Interviewer: The target is a DUF6265 domain-containing protein from Sphingomonadaceae: MRLIMIAALLLPSQLAAQDVRSLGDAASPPATLDQVAWLAGSWRGTGLGGESHESWLPPVHGQMAGIFHQGSDSQLQFYEILQMVERDGSLVLRLKHFNGDLSGWEDNGAESALEFPLVAIENDTAYFSGLTYERIGDDQLLVHLRLRSNGETRIETFDFTRID

The starting minibinder is: MKKLKLLVLFALSKKEKIVYALMKDEEGKLYLFSFSPDDDGKIPANDDDEEVKEIVEYGKKLVKKYFN

Predicted complex (target, then binder):
């Protein structure tokens, strides 16, 4: 297993394809917020060809609250408000999108949030359906996002460094 | 893998919870991607028909409106 770090160029491509999972028809595995509490704090990095920031409050009141913003060329592109919530003995990531003027894309109701149920937690990496939070030590976070175009899949990766 | 830069992220429908990303490469060629939490293989991205062209044109209008 330890030889994978020296592997040929094809291994990075295979790892990117394996970096995102789907839940399918399975139930989410048992999990608690303590298992993702390492997300707490602030992260700065790159993704989508621009600059990204994501910050999380620690677990309180049965959830973690977060905010994400994306920008490029000195312009804000969008915000997200995020939640990590314990539900049915597992975790779900929930979010809504906002323009720079805080006008929202989704309706006000709870049902309008996008939801990413947990698929697995392995070595502190949390696989949500379509989106993965990969912990690399204490100060690096990779977020892998599955994108589709014409039946093909592209993995977009945000590369964050902890700033607080 | 091609380096792409996001031009605009947007939604067209609140019910299907599909998010679109209009991106460009270094030569300015445009690419349309979709993202959905409920992607079980039933929500295809489609880039070769009139629906895709309309979505791309809507994305371009959003770029002009918000990011001049």
């Amino acid at each position: 297993m330890r030889l994978i770090m020296i592997a040929a160029l094809l291994l990075p491509s295979q790892l990117a394809a394996q970096d995102v999972r789907s839940l399918g028809d399975a139930a989410s595995p048992p999990a608690t917020l303590d298992q993702v509490a390492w997300l707490a704090g602030s992260w700065r990095g790159t993704g989508l060809g621009g600059e990204s920031h994501e910050s999380w409050l620690p677990p309180v009141h049965g959830q973690m609250a977060g905010i994400f913003h994306q920008g490029s060329d000195s312009q804000l592109q969008f915000y997200e408000i995020l939640q990590m919530v314990e539900r049915d003995g597992s975790l779900v990531l929930r979010l809504k999108h906002f323009n720079g003027d805080l006008s929202g894309w989704e309706d006000n109701g709870a049902e309008s949030a996008l939801e990413f149920p947990l698929v697995a937690i392995e070595n502190d990496t949390a696989y949500f359906s379509g989106l993965t939070y990969e912990r690399i030590g204490d100060d690096q976070l990779l977020v892998h996002l599955r994108l589709r175009s014409n039946g093909e899949t592209r993995i977009e990766t945000f590369d964050f460094t902890r700033i607080d | 893998m091609k380096k792409l830069k996001l031009l605009v992220l947007f939604a067209l429908s609140k019910k299907e919870k599909i998010v679109y990303a209009l991106m460009k490469d270094e030569e300015g060629k445009l690419y349309l991607f979709s993202f959905s939490p409920d992607d079980d293989g039933k929500i295809p991205a489609n880039d070769d028909d009139e629906e895709v062209k309309e979505i791309v044109e809507y994305g371009k209008k959003l770029v002009k409106k918000y990011f001049n």

Designer: Every structure and every effect on binding here comes from computation rather than measurement.

Interviewer: What happens with Leu6Glu, Ala11Glu, Lys17Val and Leu32Phe in the binder?

Designer: The design ranks far worse than the starting sequence, our template, and has no reliable pose. Binder Leu6, on the first strand, lies against target Leu48, Gln77 and Phe78. A charge probably suits that largely hydrophobic patch poorly, though all four mutations could contribute.

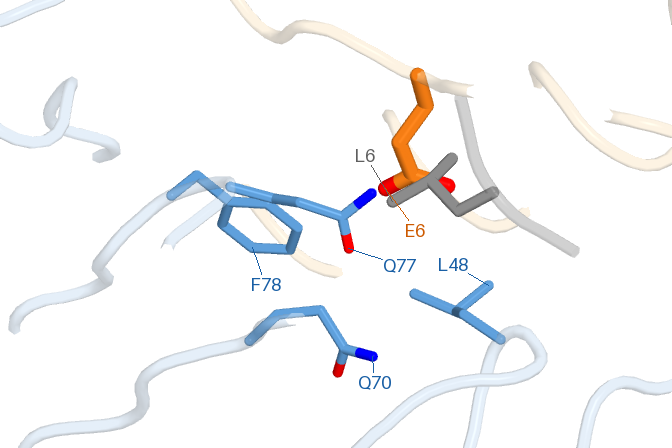
Leu6Glu near target Leu48, Gln77 and Phe78, with the old side chain gray, the new one orange and target residues blue. Throughout, dashed lines are the polar contacts of just the one model drawn; the description keeps to bonds found in a majority of the models.

Interviewer: And Leu7Asn with Asp47His?

Designer: They are predicted to impair binding severely, leaving the binder's placement uncertain. The original residues only graze target Gln77 and Asn150, respectively, so contacts don't explain the loss.

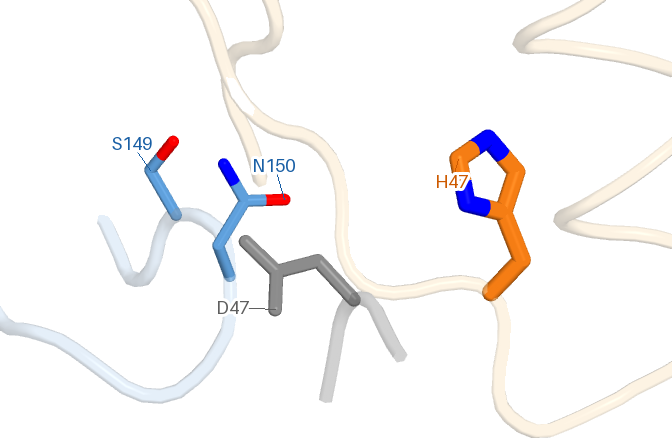
Asp47His beside target Ser149 and Asn150.

Interviewer: How about Met23Ile and Pro37Val?

Designer: That ranks much lower, without a dependable pose. In the template, Met23 meets target Leu48, and Pro37 rests on target Leu114, Glu115 and Phe116. Both replacements are hydrophobic, so shape or proline's rigidity may matter.

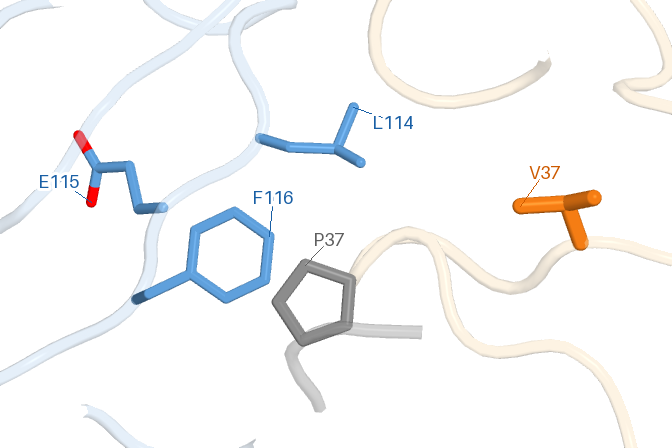
Pro37Val with target Leu114, Glu115 and Phe116.

Interviewer: What do Leu32Ile and Asp47Ala do?

Designer: The design ranks far worse and cannot be placed reliably. Binder Leu32, on the third strand, hydrogen-bonds to target Ser149 through its backbone. Isoleucine could do likewise, and binder Asp47 hardly reaches the target, so the cause is unclear.

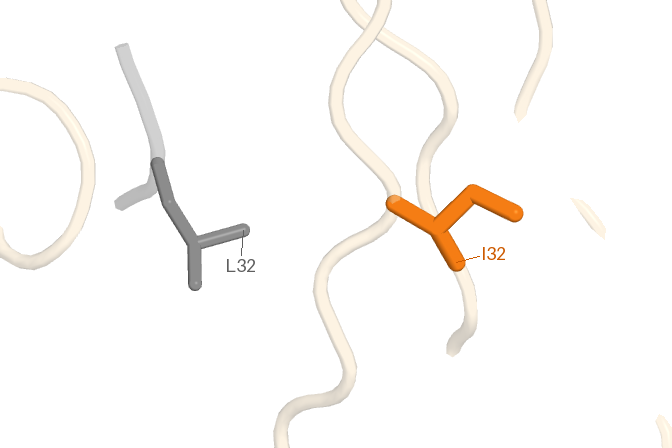
The binder's Leu32Ile mutation.

Interviewer: What about Leu6Tyr, Val19Ile, Leu32Phe and Pro37Gln?

Designer: Together they rank far lower, with no trustworthy pose. All four add bulk, which might crowd the contacts of binder Leu6 with target Phe78 and binder Pro37 with target Phe116.

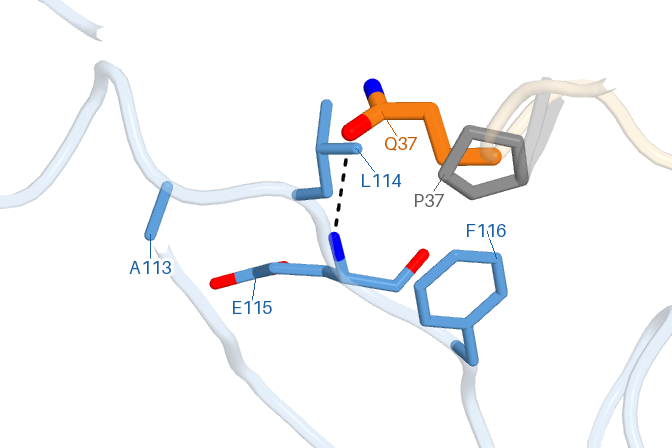
Pro37Gln alongside target Ala113 through Phe116.

Interviewer: And Lys17Arg with Leu32Ser?

Designer: The pair is predicted to impair binding greatly, and the new contacts are uncertain. Binder Lys17 reaches from a loop to hydrogen-bond with the backbone of target Glu111 and Ala113. Arginine can donate similar bonds, whereas serine gives up leucine's hydrophobic bulk and might destabilize the strand.

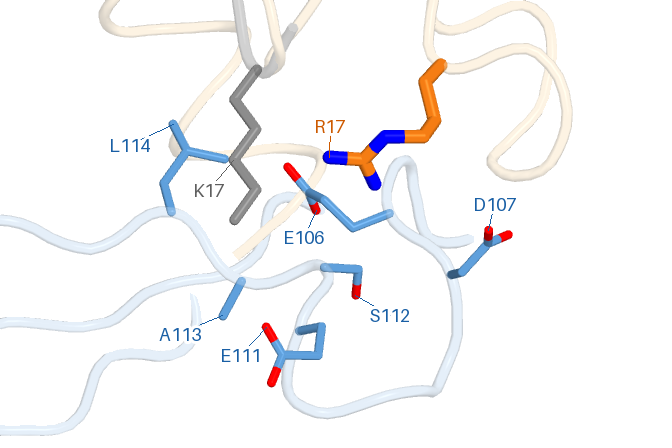
Lys17Arg near target Glu111, Ser112, Ala113 and Leu114.

Interviewer: How do Leu32Thr and Phe33Thr fare?

Designer: They rank much worse, with no settled pose. Binder Phe33 sits against target Leu147, Ser149 and Arg154, and threonine probably cannot cover the same surface as the ring.

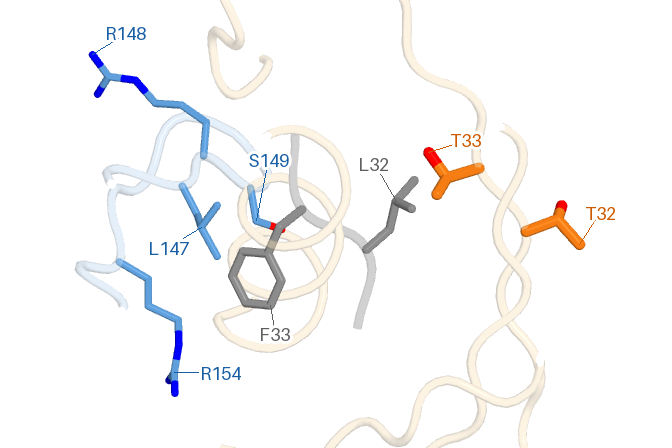
Phe33Thr and Leu32Thr with target Leu147, Arg148, Ser149 and Arg154.

Interviewer: What follows from Leu6Val and Met23Ala?

Designer: The design ranks far lower, and the binder shifts. Its Val6 still touches target Leu48 but loses the backbone bonds and the packing against target Gln77 and Phe78. Its Ala23 makes no lasting contact, and its Lys5 loses a salt bridge to target Asp73. Shrinking both side chains may undersupply the patch around target Leu48, despite new contacts elsewhere.

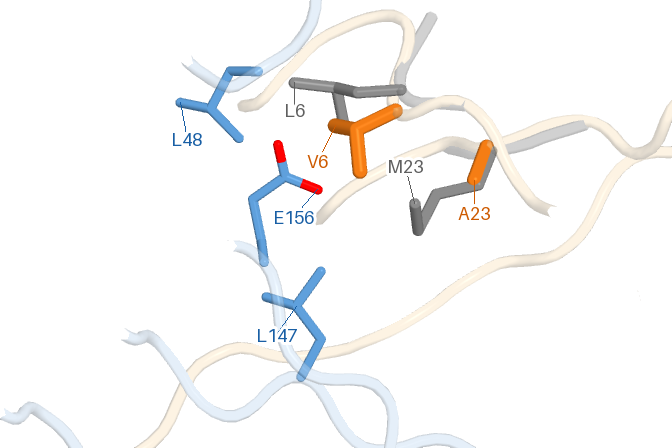
Leu6Val and Met23Ala with target Leu48, Leu147 and Glu156.

Interviewer: And Met1Glu, Ile18Lys, Ser34Asp and Asp39Gly?

Designer: That ranks worse. Binder Glu1 gains a salt bridge to target Arg154, while the binder's Asp34 keeps its backbone pairing and its Lys18 has no steady contact. But binder Gly39 trades salt bridges with target Arg146 and Arg148 for a backbone bond to Arg148, plausibly the main cost.

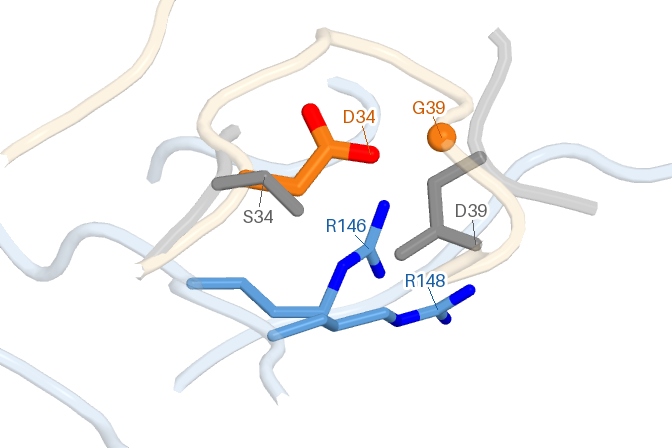
Asp39Gly and Ser34Asp beside target Arg146 and Arg148.

Interviewer: What about Phe10Tyr with Phe33Ile?

Designer: They are predicted to impair binding sharply, and no clear pose emerges. Binder Phe10 only brushes target Trp105, so I suspect the loss of the binder's Phe33 ring against target Leu147 and Arg154.

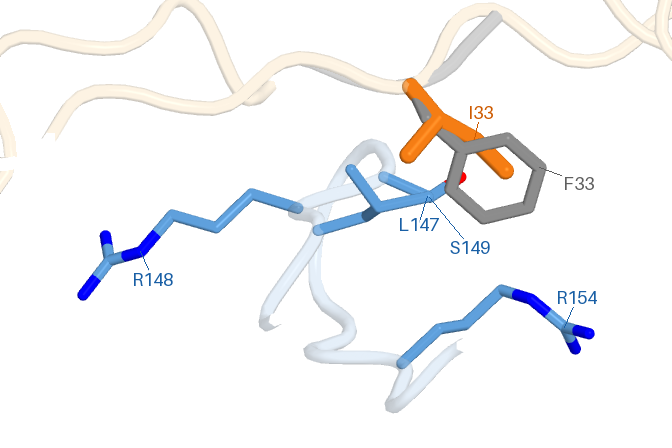
Phe33Ile among target Leu147, Arg148, Ser149 and Arg154.

Interviewer: And Lys17Tyr with Leu32Glu?

Designer: This ranks far lower, with placement unresolved. Tyrosine removes the amine that bonds to the target backbone, and glutamate puts a charge at a hydrophobic strand position. Either could be responsible.

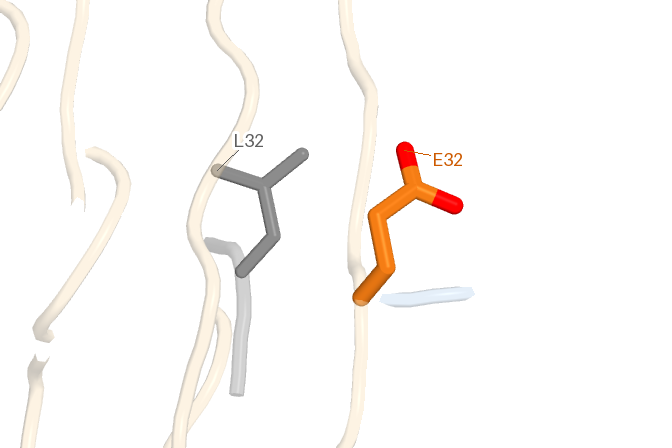
The binder's Leu32Glu mutation.

Interviewer: How do Lys5Met and Leu7Ser compare?

Designer: They rank much worse and yield no credible pose. Binder Lys5 hydrogen-bonds to target Ser72 and pairs with target Asp73. Methionine cannot supply that charge, and serine may also weaken the first strand.

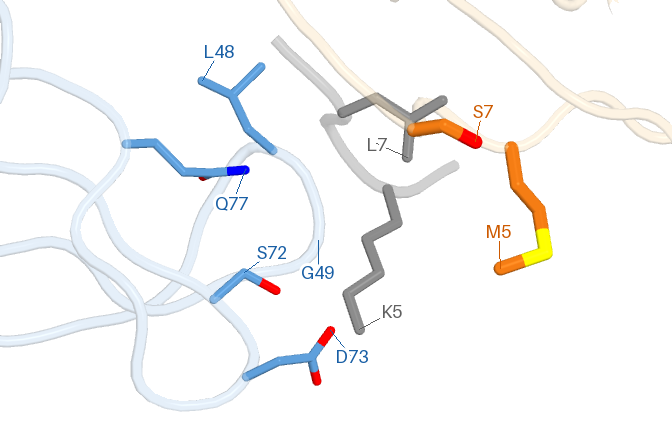
Lys5Met and Leu7Ser near target Ser72, Asp73 and Gln77.

Interviewer: What about Lys2Leu and Ala11Met?

Designer: They are predicted to improve binding, and this design becomes the template. Where binder Ala11 scarcely reaches target Trp105, Met11 lies against both Trp105 and Glu106. Binder Leu2 keeps the backbone bond to target Arg154, though binder Leu6 loses contact with target Phe78. Methionine's long, flexible chain suits an aromatic surface and is the likelier contributor.

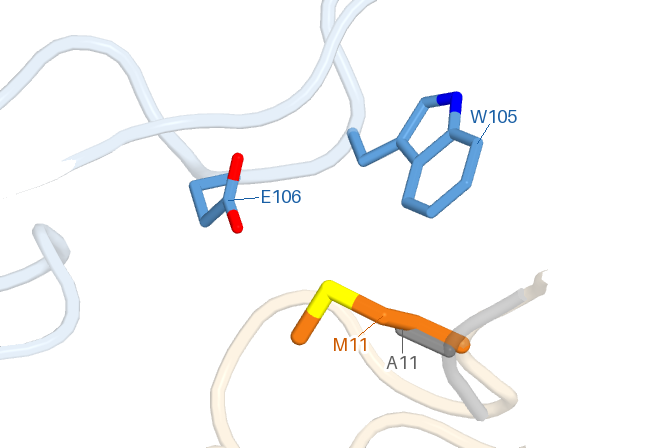
Ala11Met beside target Trp105 and Glu106.

Interviewer: And Met1Phe, Lys14Trp, Val19Ala and Met23Tyr?

Designer: The design ranks far lower than the new template, with no reliable placement. In the template, Lys14 hydrogen-bonds to the backbone of target Gly104 and Trp105, and Met23 touches target Leu48. Rigid rings may fit these sites poorly, but no mutation is isolated.

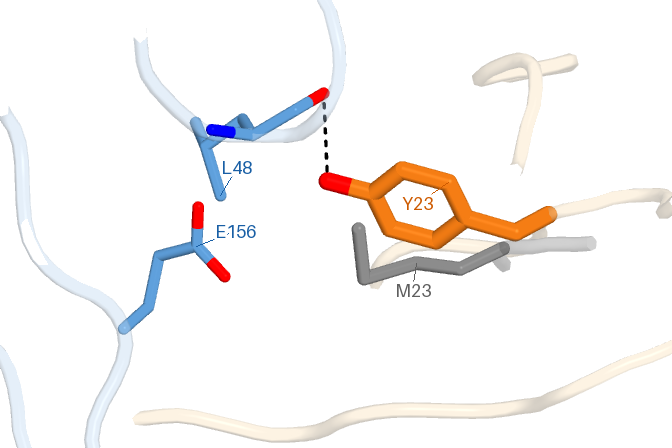
Met23Tyr near target Leu48 and Glu156.

Interviewer: What do Ser34Thr, Phe35Val, Asn46Asp and Val52Thr do?

Designer: They rank better, and all four join the template. Binder Thr34 keeps its backbone pairing with target Arg148. Binder Val35 stays on target Phe116 and exchanges target Leu145 for Leu147, while binder Ser36 gains backbone pairing with target Arg146. Threonine and valine favor extended strands, which may help that pairing lengthen. The other two mutations make little or no target contact.

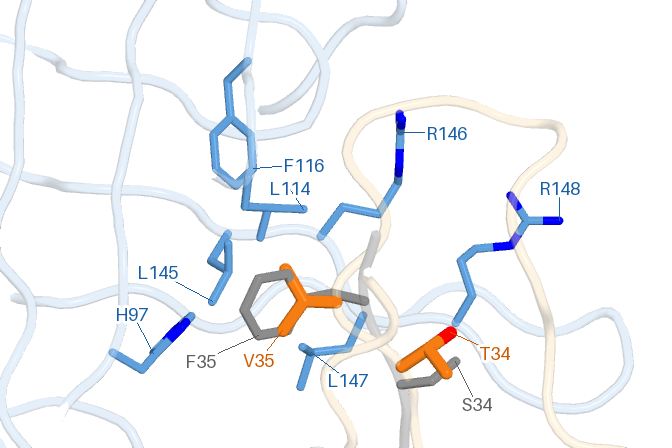
Phe35Val and Ser34Thr with target Phe116 and Leu145 through Arg148.

Interviewer: How about Leu9Ile and Phe10Tyr?

Designer: That ranks lower. Binder Ile9 still meets target Phe78 and Trp105, and binder Tyr10 skims that tryptophan as phenylalanine does. The contacts offer no clear explanation.

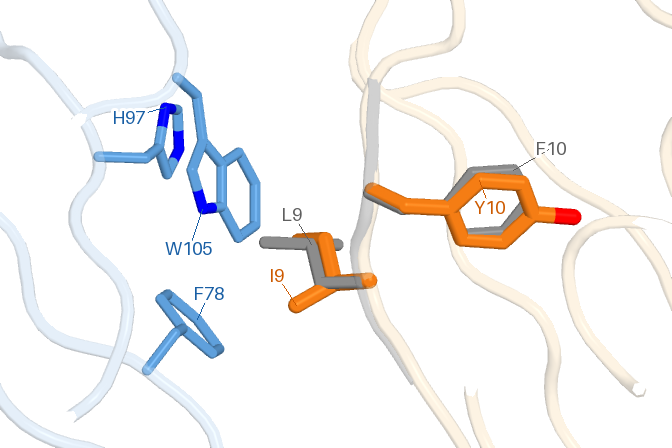
Leu9Ile and Phe10Tyr near target Phe78, His97 and Trp105.

Interviewer: And Lys17Arg with Asp38Ser?

Designer: The design ranks about level, so the template stays. Binder Arg17 keeps the bond to target Glu111 but loses the one to Ala113, while binder Ser38 gains a backbone bond to target Arg148. Arginine seems tolerable, hinting that Leu32Ser drives the earlier loss, although the templates differ.

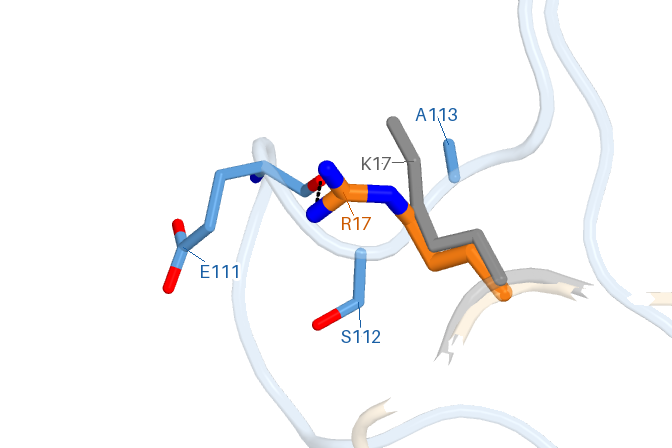
Lys17Arg beside target Glu111, Ser112 and Ala113.

Interviewer: What about Val35Phe with Ser36Tyr?

Designer: They are predicted to impair binding. Binder Phe35 returns to target Leu145 and stays on Phe116, but binder Tyr36 loses serine's backbone pairing with target Arg146 and its contact with Arg148. Neighboring rings may disturb the strand's alignment.

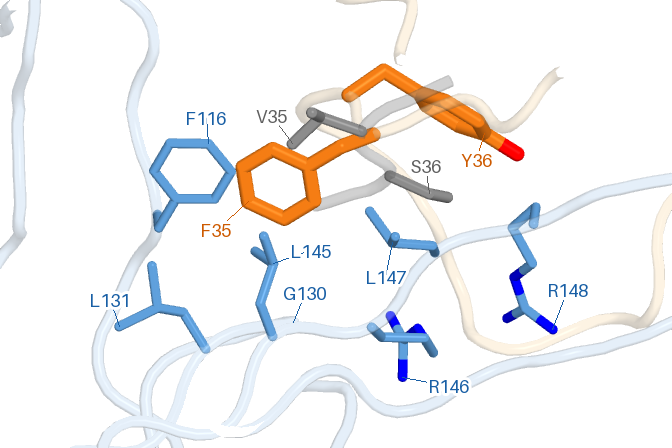
Val35Phe and Ser36Tyr with target Phe116 and Leu145 through Arg148.

Interviewer: Which design is best overall?

Designer: The one carrying Lys2Leu, Ala11Met, Ser34Thr, Phe35Val, Asn46Asp and Val52Thr, which ranks far better than the start and has a confidently predicted interface: MLKLKLLVLFMLSKKEKIVYALMKDEEGKLYLFTVSPDDDGKIPADDDDEETKEIVEYGKKLVKKYFN

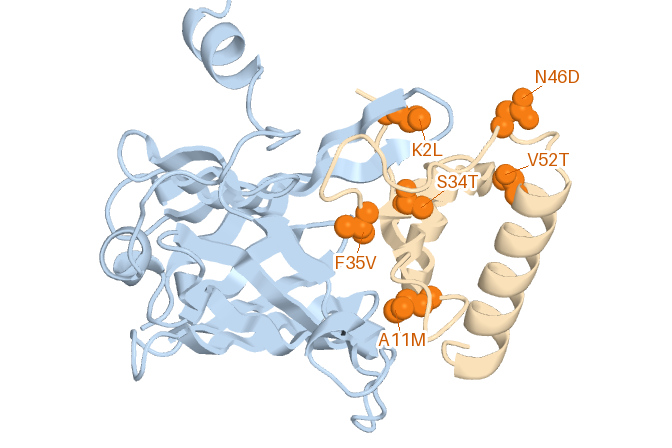
The final complex, with the target pale blue, the binder pale orange and mutated side chains as orange spheres.

Interviewer: So what does this target want from a binder?

Designer: The predictions favor backbone pairing with target Arg146 and Arg148, here through binder Thr34 and Ser36, with a compact Val35 between them on target Phe116 and Leu147. Around that stretch, they favor the binder's aromatic Phe33, its rigid Pro37, and its acidic Asp39 facing those arginines.

Elsewhere, they favor binder Leu6 and Met23 against target Leu48, binder Leu9 and Met11 against target Trp105, a positive charge at binder position 5 for target Asp73, and a long basic donor at binder position 17 for the backbone of target Glu111.

They argue against removing those charges, resizing the residues on target Leu48, placing rings at both binder positions 35 and 36, or replacing binder Leu32. Because the mutations come in groups, each preference at a single position remains an inference.